Interviewer: What surface does this minibinder cover?

Designer: It lies across several strands and neighboring loops of a putative GNAT family acetyltransferase from Kribbella, a surface mixing arginines and histidines with hydrophobic side chains. All structures and binding outcomes here are computed predictions, not measurements.

Interviewer: The target sequence is: MSSEGQAAAAEDLIDNTGQGRFELCRDGELVGWLYYTHLRPNRYALQHTEVESSHQHQGVAGAMVRRVLDEIRSREGTITAICPFVVDYLSRTTTYADLIDGRHPGYSNRAAAESAARAKAGG

The starting binder, our first parent sequence, is: MSEEELEDALDEAIAYASQDIRMEYLRRLKEKIGAKDNNYYALSKHFSPSEAAAIFEEVLAEARARQ

Folding the sequences together gives this model.
Amino acid sequence: MSSEGQAAAAEDLIDNTGQGRFELCRDGELVGWLYYTHLRPNRYALQHTEVESSHQHQGVAGAMVRRVLDEIRSREGTITAICPFVVDYLSRTTTYADLIDGRHPGYSNRAAAESAARAKAGG
Amino acid sequence: MSEEELEDALDEAIAYASQDIRMEYLRRLKEKIGAKDNNYYALSKHFSPSEAAAIFEEVLAEARARQ
């Protein structure tokens, strides 16, 4: 049941297992995608986030990460936080702290994640 | 190195690899078993850790050669 956001656009999260990415759609339009690798034991490495250029600065990435984390929780999974945006998102809330994998948590701060992402792109 | 240790090391290498490397690796795994609809978790079950690691190393070596 919807709350005060009853007039909000239809928003669907799609798991594109063939391409290894979650896709956020608003009113049938693909507006963002988050690349992941599903690892053992039921662990999701969240690796890279993109937002469609015309939908930037509209809260798409944040909405997508929230939906992805909710979905992984429903699958009883854990996460390894690699993507700088995901790392930053987790730093701003405790709501999803329980999903961070104990053995393989990923990066602990955005600066580390950004540095690593830049090295891969420049390589 | 035990198979379990190799598996864990491979998973970590994949987790932190560039998107291009991950996508090529996935493509190569699919090709070897003729899979159409697959994700890494499902694909990895068809390979021993040694076989999977060897394929990953081939992808890395080829990427280095292109640089």
């Amino acid at each position: 049941m919807s709350s005060e956001g009853q007039a909000a656009a239809a928003e669907d999260l799609i798991d594109n297992t063939g391409q290894g990415r979650f896709e956020l759609c608003r009113d049938g339009e693909l507006v963002g995608w988050l690349y992941y690798t599903h690892l053992r034991p039921n662990r999701y490495a969240l690796q890279h986030t993109e937002v469609e250029s015309s939908h930037q600065h509209q809260g798409v990435a944040g909405a997508m990460v929230r939906r992805v984390l909710d979905e992984i929780r429903s699958r009883e999974g854990t996460i390894t936080a690699i993507c700088p945006f995901v790392v930053d998102y987790l730093s701003r809330t405790t709501t999803y702290a329980d999903l961070i994998d104990g053995r393989h948590p990923g990066y602990s701060n955005r600066a580390a994640a950004e540095s690593a992402a830049r090295a891969k792109a420049g390589g | 190195m035990s198979e379990e240790e190799l598996e864990d090391a491979l998973d970590e290498a994949i987790a932190y690899a560039s998107q291009d490397i991950r996508m090529e690796y996935l493509r190569r795994l699919k090709e070897k078993i003729g899979a159409k609809d697959n994700n890494y978790y499902a694909l990895s079950k068809h390979f021993s850790p040694s076989e999977a690691a060897a394929i990953f190393e081939e992808v890395l070596a080829e990427a280095r050669a292109r640089q």

What does A15->E do?

Designer: It is predicted to impair binding greatly. This first-helix position keeps its backbone hydrogen bond to target Q47, and glutamate adds contacts with target R43 and I82. However, binder E12 loses its bonds to target R43 and H104, suggesting that the two glutamates compete.

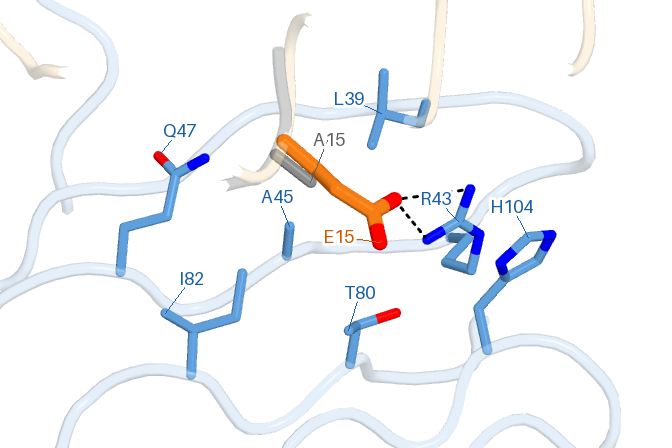
A15->E is shown near target R43, Q47 and I82, with the old side chain gray, the new one orange and target residues blue. Throughout, dashed lines are the polar contacts of just the one model drawn; the discussion ignores those that don't recur across predictions.

Interviewer: How about E7->G + D11->E + Y40->L?

Designer: This mutant is predicted to bind worse. Glycine gives up a salt bridge to target R40, although binder E11 keeps another. In the third helix, leucine touches target T37 but misses L39. Either loss could contribute.

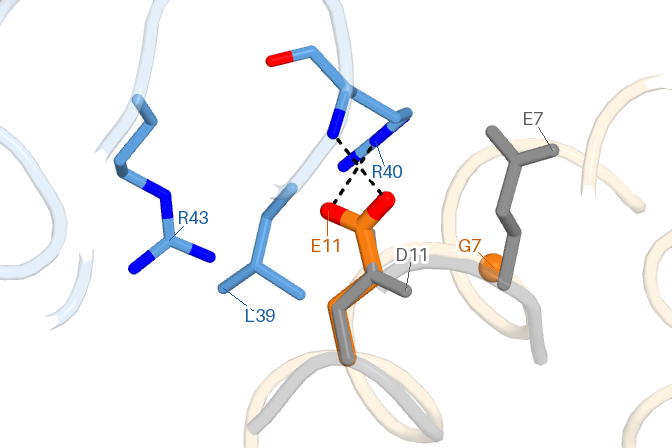
E7->G and D11->E appear beside target L39, R40 and R43.

Interviewer: And D8->E + Q67->L?

Designer: Predicted binding is about the same, so the parent sequence stays. The longer acid still bonds to target R103 and H104, while the binder's terminal glutamine has little contact to lose.

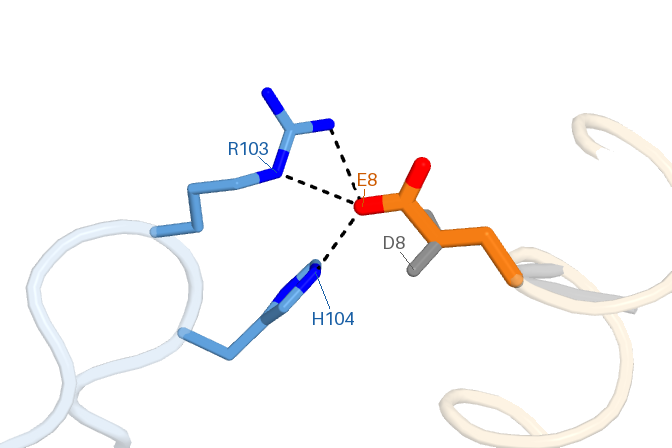
D8->E is shown with target R103 and H104.

Interviewer: What happens with R22->A?

Designer: The change is predicted to impair binding severely. In the second helix, arginine rests against target Q47 and hydrogen-bonds to it. Alanine, presumably too short, makes no lasting contact.

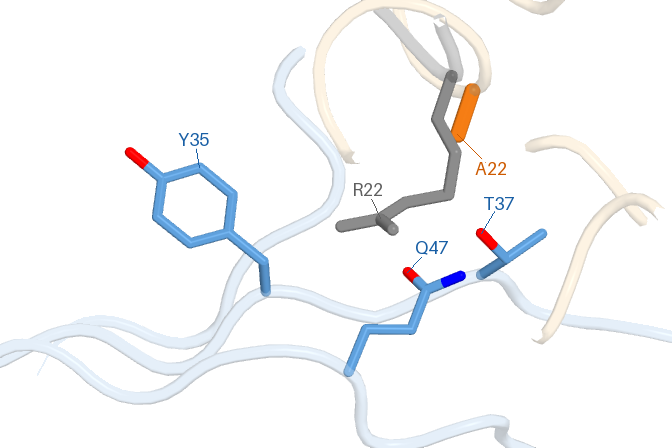
R22->A appears near target Y35, T37 and Q47.

Interviewer: What about E12->M?

Designer: It is predicted to improve binding and enters the parent sequence. Methionine gives up bonds to target R43 and H104 but lies against T80 and H104, while binder D8 takes over the salt bridge. The gain may come from adding nonpolar contact while keeping that arginine paired.

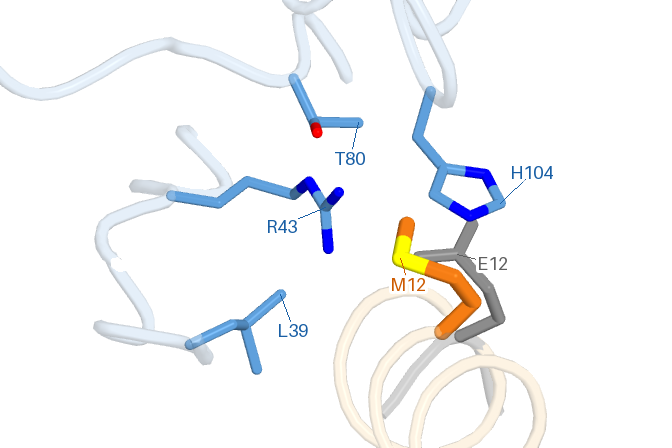
E12->M is shown among target R43, T80 and H104.

Interviewer: How does L26->F + S44->A fare?

Designer: This mutant is predicted to bind better, and both changes carry forward. Phenylalanine only grazes target T37, and alanine, like serine, scarcely meets target R40. Binder D37 gains a hydrogen bond to target T17, but other contacts disappear, leaving no clear explanation.

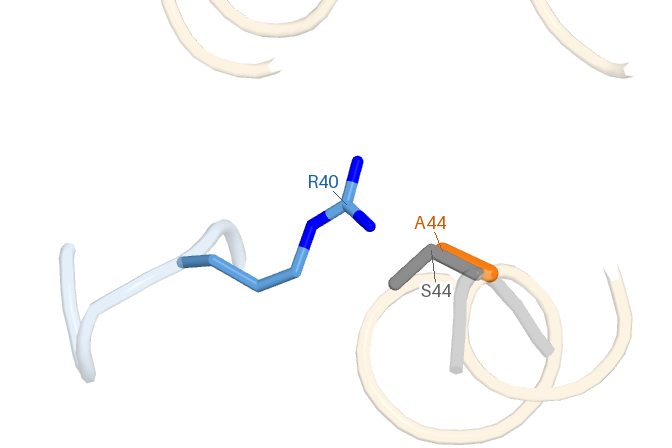
S44->A appears beside target R40.

Interviewer: And Y16->K + A17->V + D37->S?

Designer: Together they are predicted to impair binding. Tyrosine, at the end of the first helix, nestles against target I82 and Y107, which lysine hardly reaches. Valine stays peripheral and serine still hydrogen-bonds to target T17, so the missing ring is a likely cause, though it is not isolated.

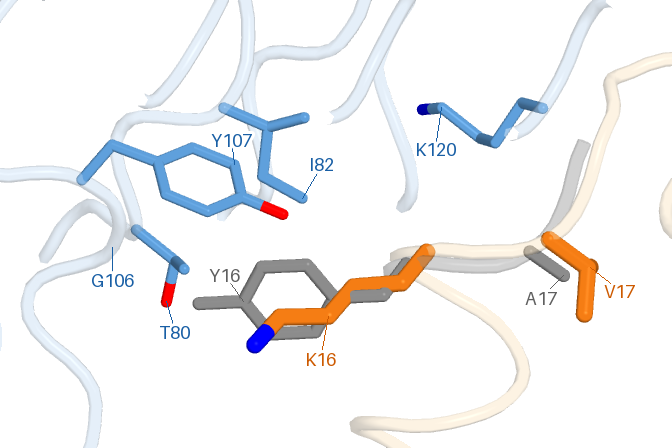
Y16->K and A17->V are shown with target I82, Y107 and K120.

Interviewer: What does Y40->L do alone?

Designer: The mutant is predicted to bind worse. Tyrosine covers target T37 and L39, whereas leucine only skims the target's T17 to G20 stretch. Being hydrophobic is apparently insufficient here.

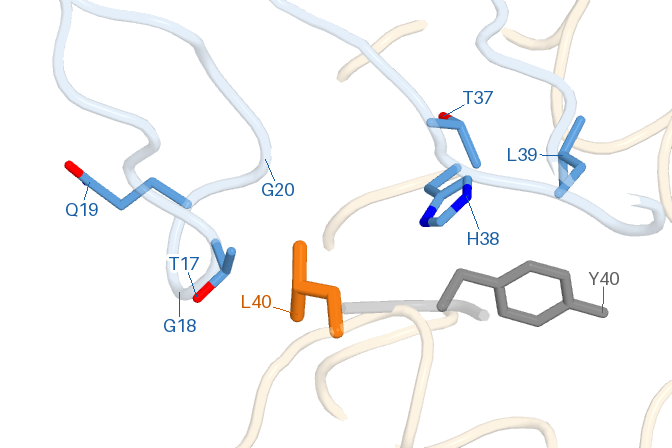
Y40->L appears with target T17 through G20, T37 and L39.

Interviewer: What if we restore two starting residues with M12->E + A44->S?

Designer: That is predicted to impair binding. Glutamate regains its bonds to target R43 and H104, but binder D8 loses its bridge to R43 and its packing against target R103 and H104. Binder position 44 remains marginal, and the two effects cannot be separated.

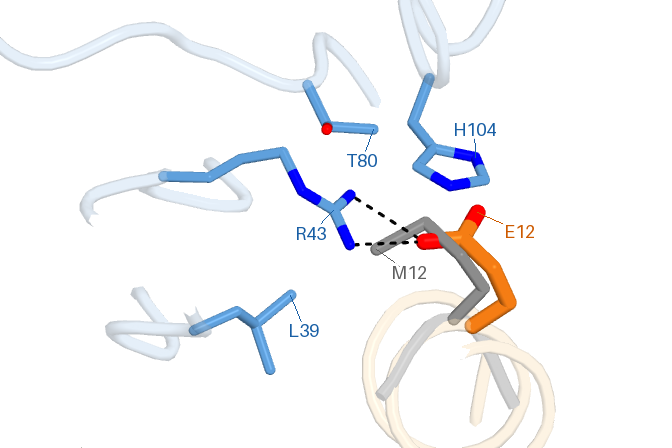
M12->E is shown near target R43, T80 and H104.

Interviewer: How about Y41->S?

Designer: Predicted binding hardly moves, and the change is not kept. This third-helix position retains its backbone hydrogen bond to target H38, and serine adds another bond there. That may offset lost contacts with target R40 and T17.

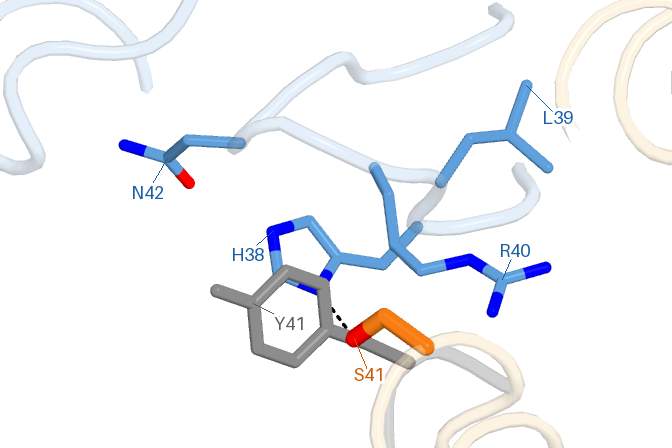
Y41->S appears alongside target H38, L39 and R40.

Interviewer: And S18->R?

Designer: It is predicted to leave binding essentially unchanged, so serine stays. Arginine extends from a binder loop to lie against target K120, which serine only brushes, but the added contact brings no evident benefit.

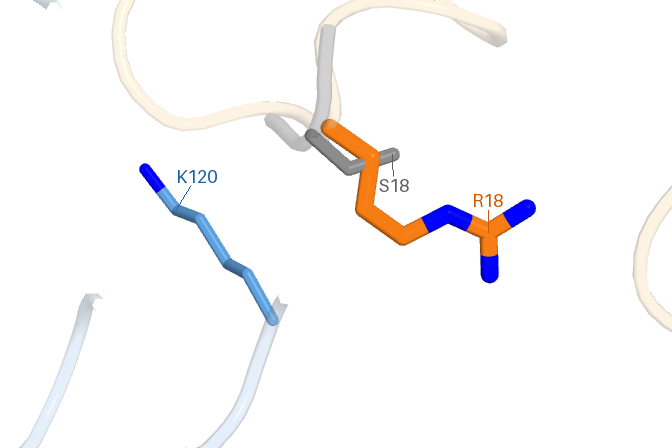
S18->R is shown beside target K120.

Interviewer: What comes of Y41->D?

Designer: This change is predicted to impair binding. Aspartate loses tyrosine's packing against target H38 and R40, along with the backbone bond to H38. Since serine preserves that bond and is tolerated, losing it may matter more than losing the ring.

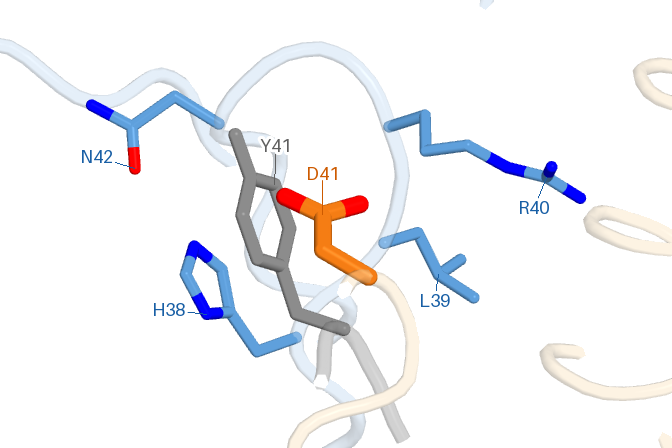
Y41->D appears near target H38, L39 and R40.

Interviewer: What about M12->E + N39->D + Y41->A?

Designer: The mutant is predicted to bind better and becomes the parent sequence. In a binder loop, D39 hydrogen-bonds to target H38, which asparagine scarcely touches. Binder A41 keeps the backbone bond to H38, and binder Y40 adds another. Glutamate reclaims target R43 from binder D8. The closer fit around target H38 plausibly explains the gain, but no single change can be credited.

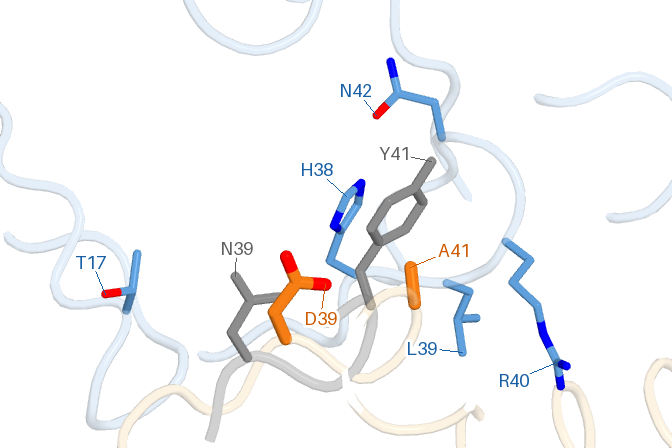
N39->D and Y41->A are shown with target T17, H38, L39 and R40.

Interviewer: How does D11->W + A41->H compare?

Designer: It is predicted to bind far worse. Tryptophan spreads over target T37, L39, R43 and their neighbors but gives up the salt bridge to target R40, and binder E12 loses its bonds to target R43 and H104. Histidine preserves alanine's contacts, so the bulky tryptophan is the likelier cause.

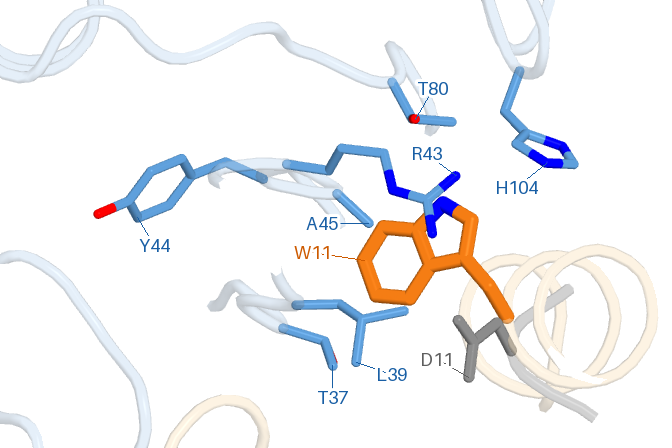
D11->W appears among target T37, L39, R43 and H104.

Interviewer: And Y16->H + Y40->F + A41->Y?

Designer: These changes are predicted to impair binding sharply. Histidine keeps tyrosine's contacts and adds a hydrogen bond to target Y107. However, binder positions 40 and 41 both lose their backbone bonds to target H38, and the preceding loop releases target T17. That loosening may account for the result.

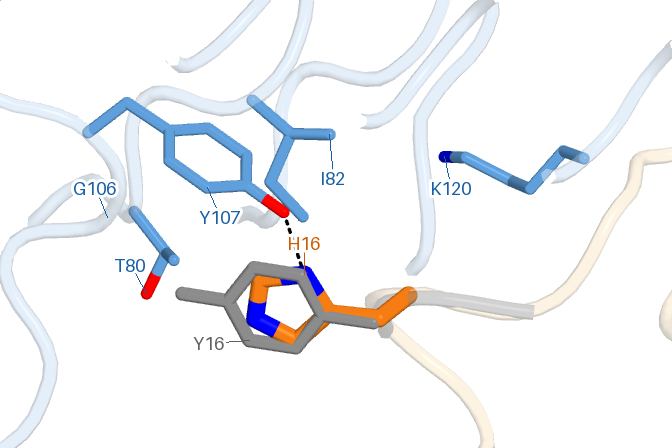
Y16->H is shown near target I82, Y107 and K120.

Interviewer: What happens with A15->V + S18->G + A41->H?

Designer: Predicted binding stays about level, and the parent sequence stands. Valine adds packing against target L39, A45 and I82, histidine bonds to the backbone of target P41, and glycine remains peripheral. Binder R22 and Y40 lose their hydrogen bonds to target Q47 and H38, respectively, perhaps canceling those gains.

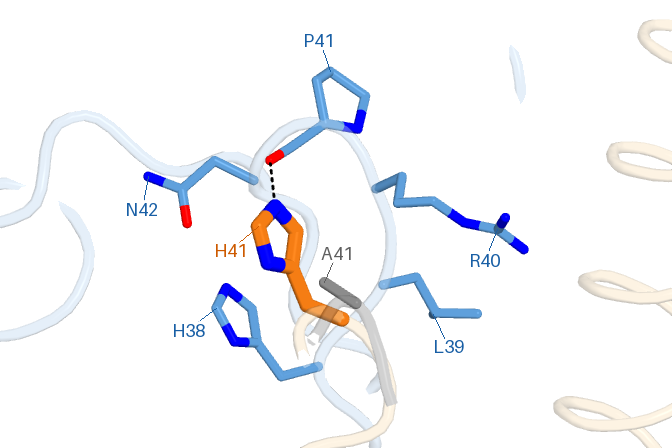
A41->H appears beside target H38, L39, R40 and P41.

Interviewer: Which design is best overall?

Designer: The one carrying L26->F + N39->D + Y41->A + S44->A, with glutamate restored at position 12. It is predicted to bind far better than the start.

Its sequence is: MSEEELEDALDEAIAYASQDIRMEYFRRLKEKIGAKDNDYAALAKHFSPSEAAAIFEEVLAEARARQ

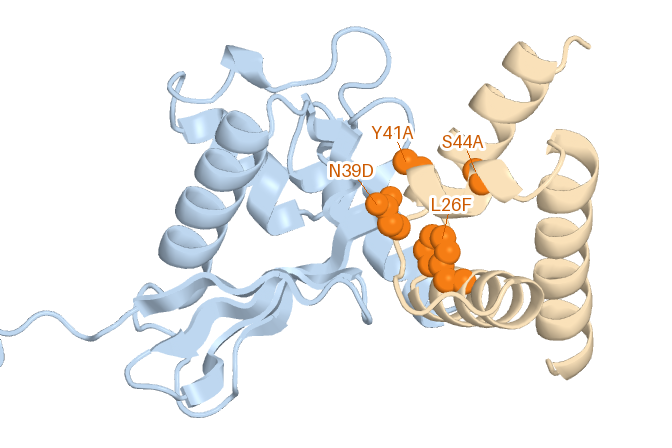
The whole final complex shows the target in pale blue and the binder in pale orange, with side chains that differ from the start as orange spheres.

Interviewer: What does this target want from a binder?

Designer: The predictions favor an acidic first helix, with binder E7 and D11 facing target R40, and binder D8 facing target R103 and H104. Binder position 12 can offer glutamate to target R43 or methionine to H104, and methionine does better in the only isolated comparison. They also favor an aromatic residue at binder position 16 against target I82 and Y107, and binder R22 reaching target Q47.

Along target H38, the preferred binder has D39 as a hydrogen-bond partner, tyrosine at 40, and a residue such as alanine at 41 that preserves backbone pairing. Binder F26 and A44 are favored as a pair.

The predictions discourage glutamate at binder position 15, alanine at 22, leucine at 40, aspartate at 41, and probably tryptophan at 11 and lysine at 16. Extra contact seems to offer little when it disrupts existing hydrogen bonds and salt bridges without replacing them.